# Antibody side-chain swaps against a Lentinula BRCT domain-containing protein

The target, a BRCT domain-containing protein from Lentinula: MLFKDLKGCFSPLISASVLSCWVQNGGAIMQYEPEFFHTSCFFCAGMDDPWVKQLSEKSVTVLHASWVSRCVEKQFSCDS

The starting antibody Fv (heavy chain H: and light chain L:, each numbered sequentially; target residues take no prefix): VH: QVQLQESGAEVMKPGASVKISCKATGYAFTMYFMEWMKQRPGGGLEYIGEIRLYDGSTYYNEKFKGKATFTADTSSNTAYMQLSSLTSEDSAVYYCARSRNNIDYWGQGTTLTVSS VL: DIELTQSPATLSVTPGDSVSLSCRASQSVEVVLHWYQQKSHEPPRLLIKYAKTLESGIPSRFSGSGSGTDFTLSINSVETEDFGMYFCGQNFDQPLTFGGGTKLEIK

Predicted complex (target, then binder):
Amino acid sequence: MLFKDLKGCFSPLISASVLSCWVQNGGAIMQYEPEFFHTSCFFCAGMDDPWVKQLSEKSVTVLHASWVSRCVEKQFSCDS
Amino acid sequence: QVQLQESGAEVMKPGASVKISCKATGYAFTMYFMEWMKQRPGGGLEYIGEIRLYDGSTYYNEKFKGKATFTADTSSNTAYMQLSSLTSEDSAVYYCARSRNNIDYWGQGTTLTVSS
Amino acid sequence: DIELTQSPATLSVTPGDSVSLSCRASQSVEVVLHWYQQKSHEPPRLLIKYAKTLESGIPSRFSGSGSGTDFTLSINSVETEDFGMYFCGQNFDQPLTFGGGTKLEIK
């Protein structure tokens, strides 16, 4: 599966279809808990997403949620 | 860790209003939504609506527009639901539940009894 | 509104039996379908999220399957603490909706 063993923490603004796409391709959805921060990618709806400001204070990797759709379209993980 | 503590049971007369509180502890309150549900005796769960805690915006199920009003106080990590113009049809257990991408934790419930 | 129809309404079993509970949606919810357990006088507890993903702390005898409109919760070897109500719920589209529930009871 394209997102096998990948863990994502998603902004509440992310559409259900993006989350469905993530899960159907093997991705795990993680809760917002400190114990998961080091093993999770963080996904936002853009730089205007209010969630992003609080994430930058946690020193975590943040990606735009469109990355999920792009990876499926191109048939490979961006985990490089 | 995560706890949603709802206010205690209420006995109200028809026509009154009630405000149910839901105090959150153990997580980053504004990073989540708060969902509200109604459960009548022997019945299933019915969705009332939600409040987005990071900006205070709300969504109400059409069935509850004019009945329910959501507010929150981020300084006390507490969400509120007010029910107005109470009737016997409002007698139920009311739950708050947190969500971000799905509902994952529920409060203990508040029993509301509306009787004359 | 997306209607969720659960069947059967009641399922009577002996501890040790394996069972399956059905949830059917009136339109596709993709995999955005979750399963909750509710014991008497308790709030619901999340068991399975996104059709198949077991929530942390939930015993591995619980499993979920399905996508689109047809979903199944399975319990392999029912234990006495498993008796109670089971609800499916979707947040694919507003308003959020829940199934009517399946009561799992001791035979």

All structures and binding outcomes here are computational predictions, not measurements.

## 1. H:Y54L and H:R98V

After H:Y54L and H:R98V, the predicted affinity is much lower than that of the starting design. In CDR-H2, leucine keeps the tyrosine's contact with P50. In CDR-H3, arginine only grazed Q31 and E33, and valine makes no lasting contact. H:A28 also loses Y32, and H:R100 loses W51. Removing the arginine may unsettle nearby loops, but this variant cannot separate the two swaps.

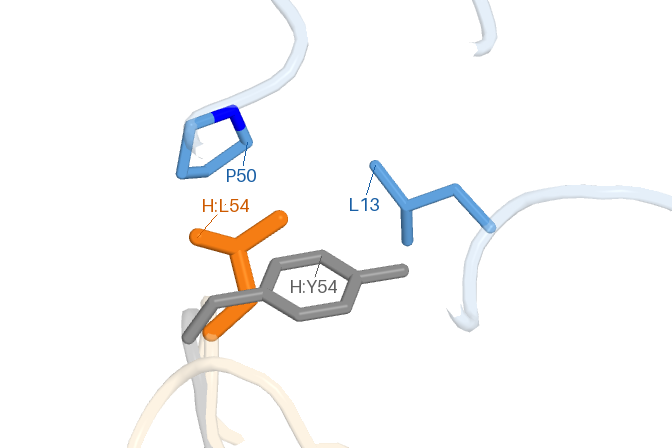
H:Y54L near L13 and P50, with the old binder laid onto the new pose, the old side chain gray, the new one orange and target residues blue. These views use one predicted model apiece and draw its polar contacts as dashes; a bond that most other predictions lack is treated as absent in the text.

## 2. H:T30L and H:Y54L

The modelled grip of the H:T30L, H:Y54L variant neither tightens nor loosens appreciably. H:30 trades a glancing contact with Q54 for one with W51, while H:L54 rests against both P50 and W51. Leucine can evidently serve on this nonpolar patch, which casts suspicion on H:R98V in variant 1. The starting design stays in place.

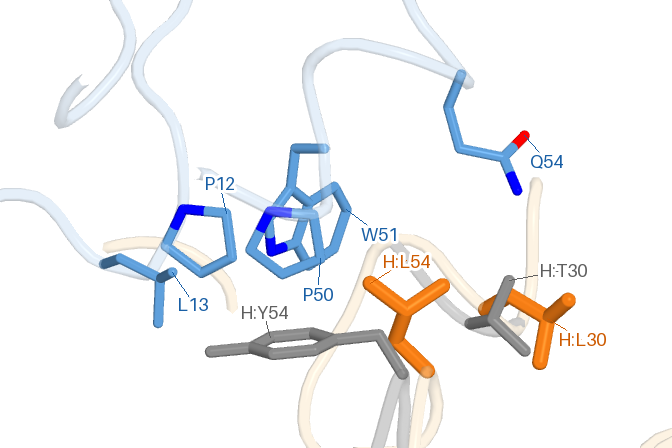
H:Y54L and H:T30L beside P50, W51 and Q54.

## 3. H:R100Y and L:F92E

Note that H:R100Y with L:F92E is expected to weaken the complex greatly. H:R100, in CDR-H3, lies against P12, Y32 and W51 and hydrogen-bonds to the F10 backbone. Tyrosine keeps that packing, adds packing on F10, and hydrogen-bonds to W51 instead. In CDR-L3, phenylalanine only brushed A16 and S17, and glutamate brushes A16 alone. A rigid ring may fit poorly at H:100, or the new charge may be unwelcome.

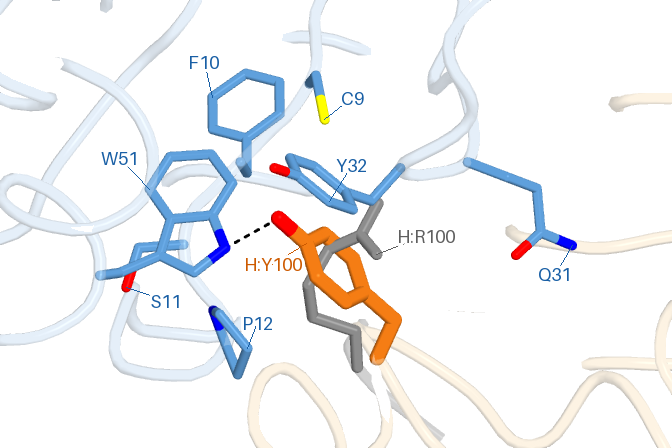
H:R100Y among F10, P12, Y32 and W51.

## 4. H:M31H and H:D104Y

According to the prediction, H:M31H with H:D104Y makes the binder far worse at holding the target. Before the swaps, the flexible methionine in CDR-H1 fits against Y32, W51 and Q54, and the aspartate in CDR-H3 hydrogen-bonds to Q31. Both become rigid rings, which might disrupt either site. The variant cannot be placed reliably on the target, so its new contacts are unknown.

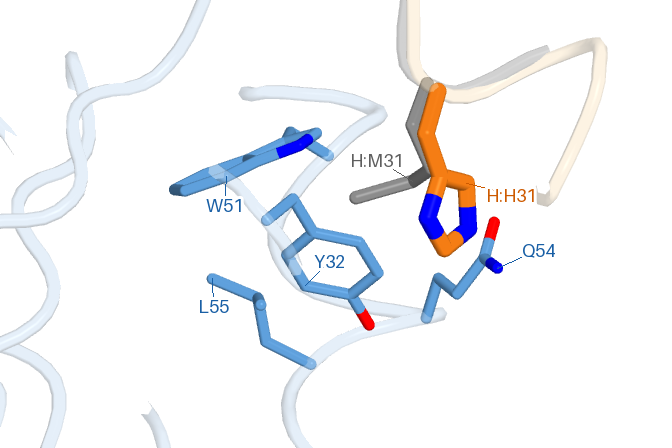
H:M31H near Y32, W51 and Q54, with the variant laid onto the earlier design's pose.

## 5. H:Y32K and L:F92L

It would seem that H:Y32K with L:F92L leaves predicted affinity lower. The CDR-H1 tyrosine lay against the target's own Y32 and hydrogen-bonded to its backbone, whereas lysine finds no stable partner. H:A28 and H:R100 lose Y32 too, and H:M31 loses Q54. L:92 skims A16 and S17 as before, so the missing tyrosine is the likelier cause, though it is not tested alone.

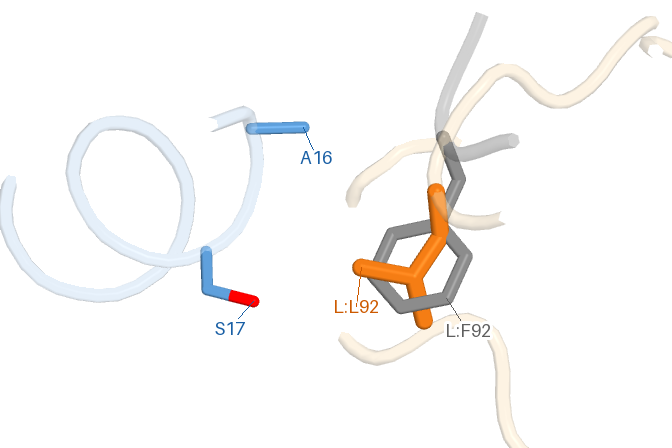
L:F92L next to A16 and S17.

## 6. L:Y50E

After L:Y50E, the computed affinity for the target is lower. This CDR-L2 tyrosine covers a hydrophobic patch formed by L19 and V23 on a helix and I29 on a strand. Glutamate reaches only V23 and I29, and H:N101 loses its hydrogen bond to the S11 backbone. A carboxylate is probably a poor substitute for a broad ring on such a greasy surface.

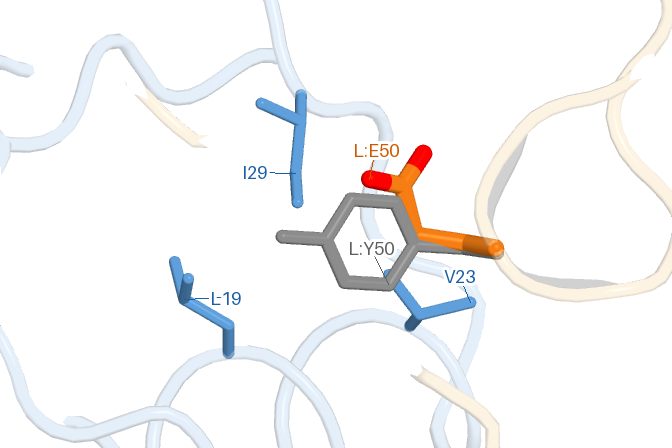
L:Y50E facing L19, V23 and I29.

## 7. H:N102Y

The predicted grip of the H:N102Y variant tightens. The asparagine in CDR-H3 had no consistent contact with the target, while the larger tyrosine packs against Q31. The ring likely fills unused space at no cost to existing contacts. This becomes the best design so far, and H:N102Y is carried forward.

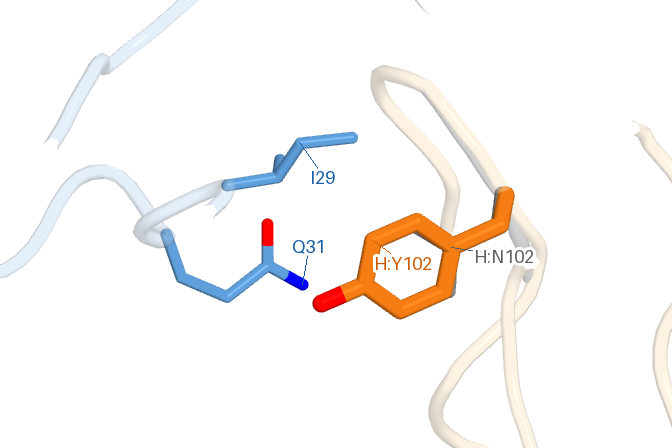
H:N102Y near I29 and Q31.

## 8. L:Y50N

Note that L:Y50N is expected to weaken the complex relative to the best design so far. Asparagine keeps V23 but gives up L19 and I29. Elsewhere, H:Y54 replaces H:R52 against L13 and gains hydrogen bonds to D49 and the W51 backbone, apparently without making up the loss. Since a neutral polar residue also falls short at L:50, lost hydrophobic coverage explains both swaps better than charge alone.

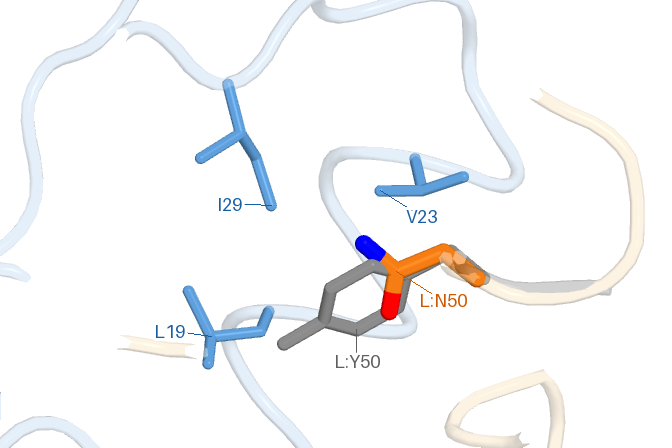
L:Y50N facing L19, V23 and I29.

## 9. L:E30D

According to the prediction, L:E30D makes the binder worse at holding the target. In the best design so far, this CDR-L1 glutamate touches and hydrogen-bonds to the helix residues S17 and S20. Aspartate still touches S20 but forms neither bond. It has the same charge and one methylene fewer, so reach seems to be what matters.

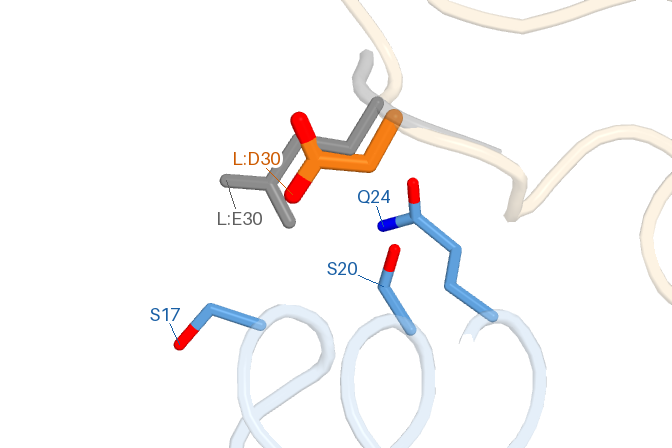
L:E30D beside S17 and S20.

## 10. H:R52I

It would seem that H:R52I leaves predicted affinity about where it was. The CDR-H2 arginine leans on the loop residue L13, and the shorter isoleucine has no persistent contact. The L13 contact therefore appears to contribute little. With no clear gain, arginine stays.

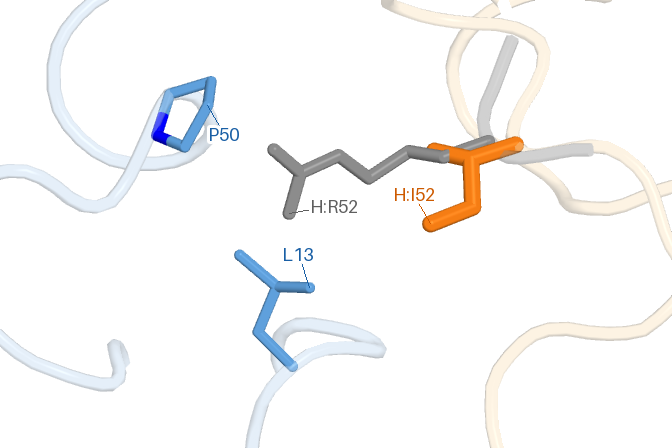
H:R52I near L13 and P50.

## 11. H:Y27P

After H:Y27P, the modelled affinity is lower. The tyrosine merely grazed E33, and proline has no steady partner. The more telling losses lie further along CDR-H1, where H:M31 leaves Q54 and H:Y32 stops packing against Y32. Proline restricts the backbone and removes a bulky ring, so it may reshape the loop that presents these residues.

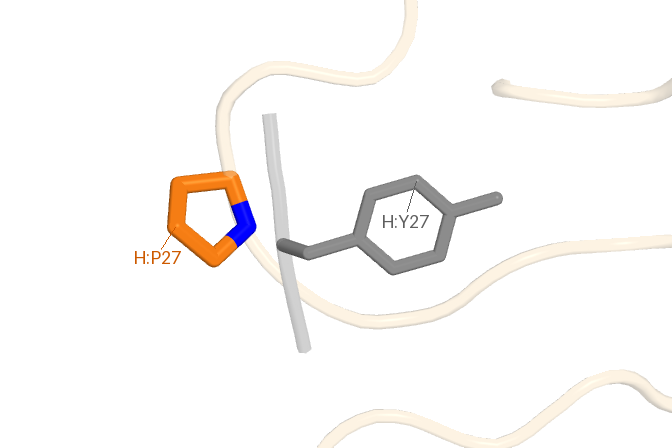
H:Y27P, with the old binder laid onto the new pose and no target residue close enough to be drawn.

## 12. H:Y54F

The computed grip of the H:Y54F variant is essentially unchanged. Tyrosine touches P50 and Q54 in the best design so far, while phenylalanine touches P12, L13 and P50. The hydroxyl looks dispensable among these mostly nonpolar neighbors, but removing it brings no clear benefit, and the variant is not kept.

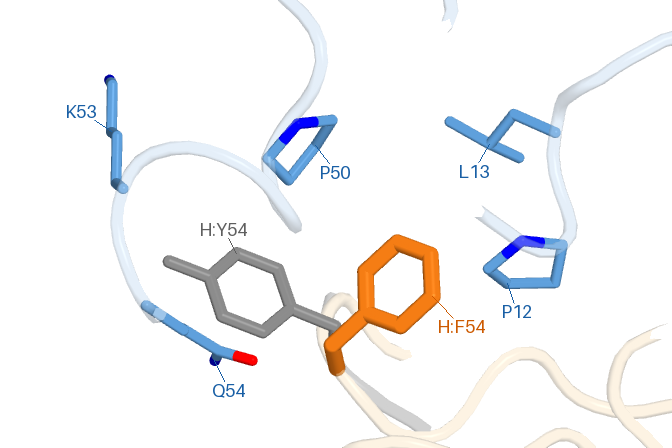
H:Y54F among P12, L13, P50 and Q54.

## 13. H:D104I and L:V32I

Note that H:D104I with L:V32I is expected to weaken the complex. Isoleucine at H:104 cannot make the aspartate's hydrogen bond and only skims Q31, although H:R98 and the backbones of H:R100 and H:Y102 now bond to that residue. In CDR-L1, the larger side chain moves from A16 to L19 and S20. Meanwhile, H:A28 and H:Y32 lose their packing on Y32, and H:R52 loses L13. Either swap could drive this rearrangement, in which new hydrogen bonds do not add up to a better design.

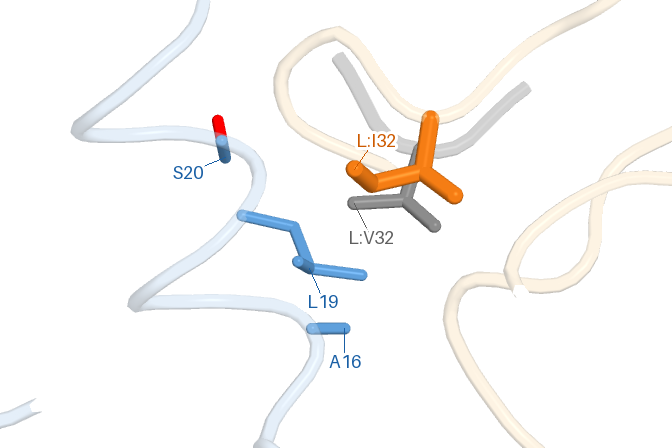
L:V32I near A16, L19 and S20.

## 14. H:Y54L and H:R100K

According to the prediction, H:Y54L with H:R100K makes the binder much worse at holding the target. Leucine keeps P50 but loses Q54. Lysine retains the packing on P12, Y32 and W51 without arginine's hydrogen bond to the F10 backbone. The binder shifts, H:N101 loses its bond to the S11 backbone, and L:E30 no longer packs on S17. H:Y54L was tolerated in variant 2, so lysine is the stronger suspect. Positive charge alone appears insufficient at H:100.

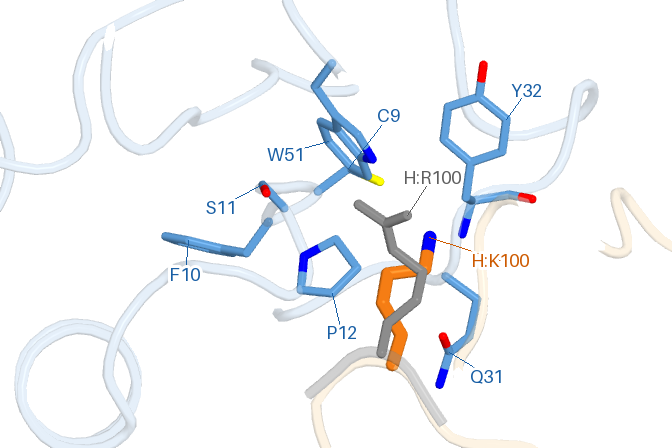
H:R100K among F10, P12, Y32 and W51.

## 15. H:Y54F and H:R100Q

It would seem that H:Y54F with H:R100Q leaves predicted affinity higher. Glutamine gives up the F10 bond but keeps P12, Y32 and W51 and adds Q31. It hydrogen-bonds to the Y32 backbone, and its own backbone bonds to Q31. H:F54 adds P12, L13 and W51 to the tyrosine's P50 and Q54. H:M31 gains L55 and a backbone hydrogen bond to W51, H:Y32 moves its packing from Y32 to Q31, and H:N101 loses its S11 bond.

H:Y54F alone changed little, which points to the glutamine or to the two working together. A slim, neutral amide may suit this partly aromatic site. Both swaps join the best design so far.

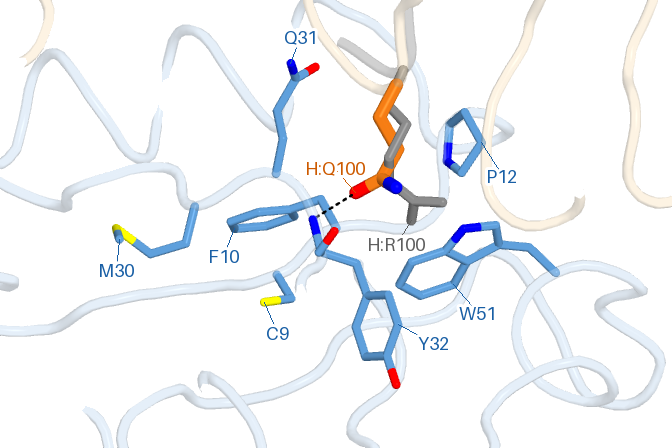
H:R100Q among P12, Q31, Y32 and W51.

## 16. H:Q100W

After H:Q100W, the predicted affinity is much lower. Tryptophan packs against C9, F10, P12, Y32 and W51 and bonds to the F10 backbone, but loses the glutamine's bonds to Q31 and Y32. L:V31 gains a backbone bond to S20, while H:T30 loses its bond to Q54, and H:M31 loses both L55 and its bond to W51. The bulky ring probably displaces CDR-H1. Restoring the F10 bond is not enough, and glutamine stays.

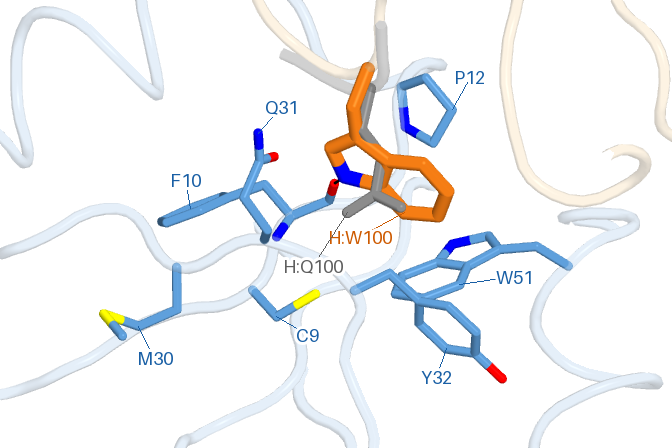
H:Q100W among C9, F10, P12, Y32 and W51.

## What the target wants from a binder

The best design overall is variant 15, which carries H:Y54F, H:R100Q and H:N102Y. It has a confidently modelled interface and is predicted to bind better than the start.

Its sequence: VH: QVQLQESGAEVMKPGASVKISCKATGYAFTMYFMEWMKQRPGGGLEYIGEIRLFDGSTYYNEKFKGKATFTADTSSNTAYMQLSSLTSEDSAVYYCARSQNYIDYWGQGTTLTVSS VL: DIELTQSPATLSVTPGDSVSLSCRASQSVEVVLHWYQQKSHEPPRLLIKYAKTLESGIPSRFSGSGSGTDFTLSINSVETEDFGMYFCGQNFDQPLTFGGGTKLEIK

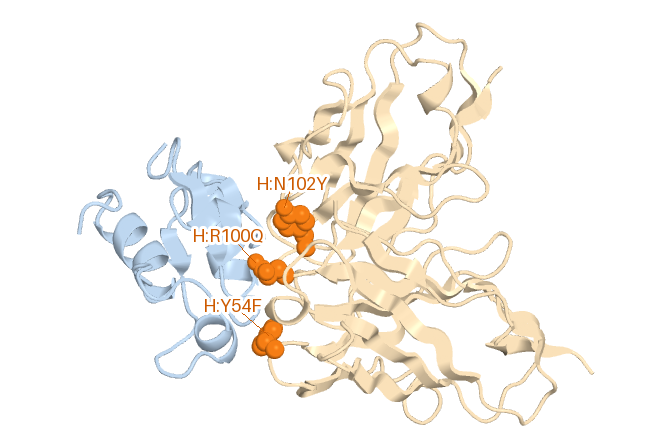
The whole final complex, with the target pale blue, the binder pale orange and side chains that differ from the start as orange spheres.

On the heavy chain, the predictions favor a slim side chain at H:100 that can both lie against P12, Y32 and W51 and hydrogen-bond to the target backbone. Glutamine, paired with H:F54, does best, and arginine is workable. Every variant with lysine or an aromatic ring there fares far worse, though only tryptophan is tested alone. Q31 is best served by a tyrosine at H:102, alongside the hydrogen bond from H:D104. H:54 accepts tyrosine or phenylalanine against P50, and leucine in one pairing, while H:52 tolerates losing its contact.

On the light chain, the predictions favor a broad ring at L:50 over L19, V23 and I29, and glutamate at L:30 to reach S17 and S20. Smaller polar residues at L:50, aspartate at L:30 and proline at H:27 are best avoided. Paired swaps also suggest, less firmly, keeping H:M31 and H:Y32 near the target's Y32, L:V32 against A16, and H:R98, which forms a salt bridge with E33 in the final model.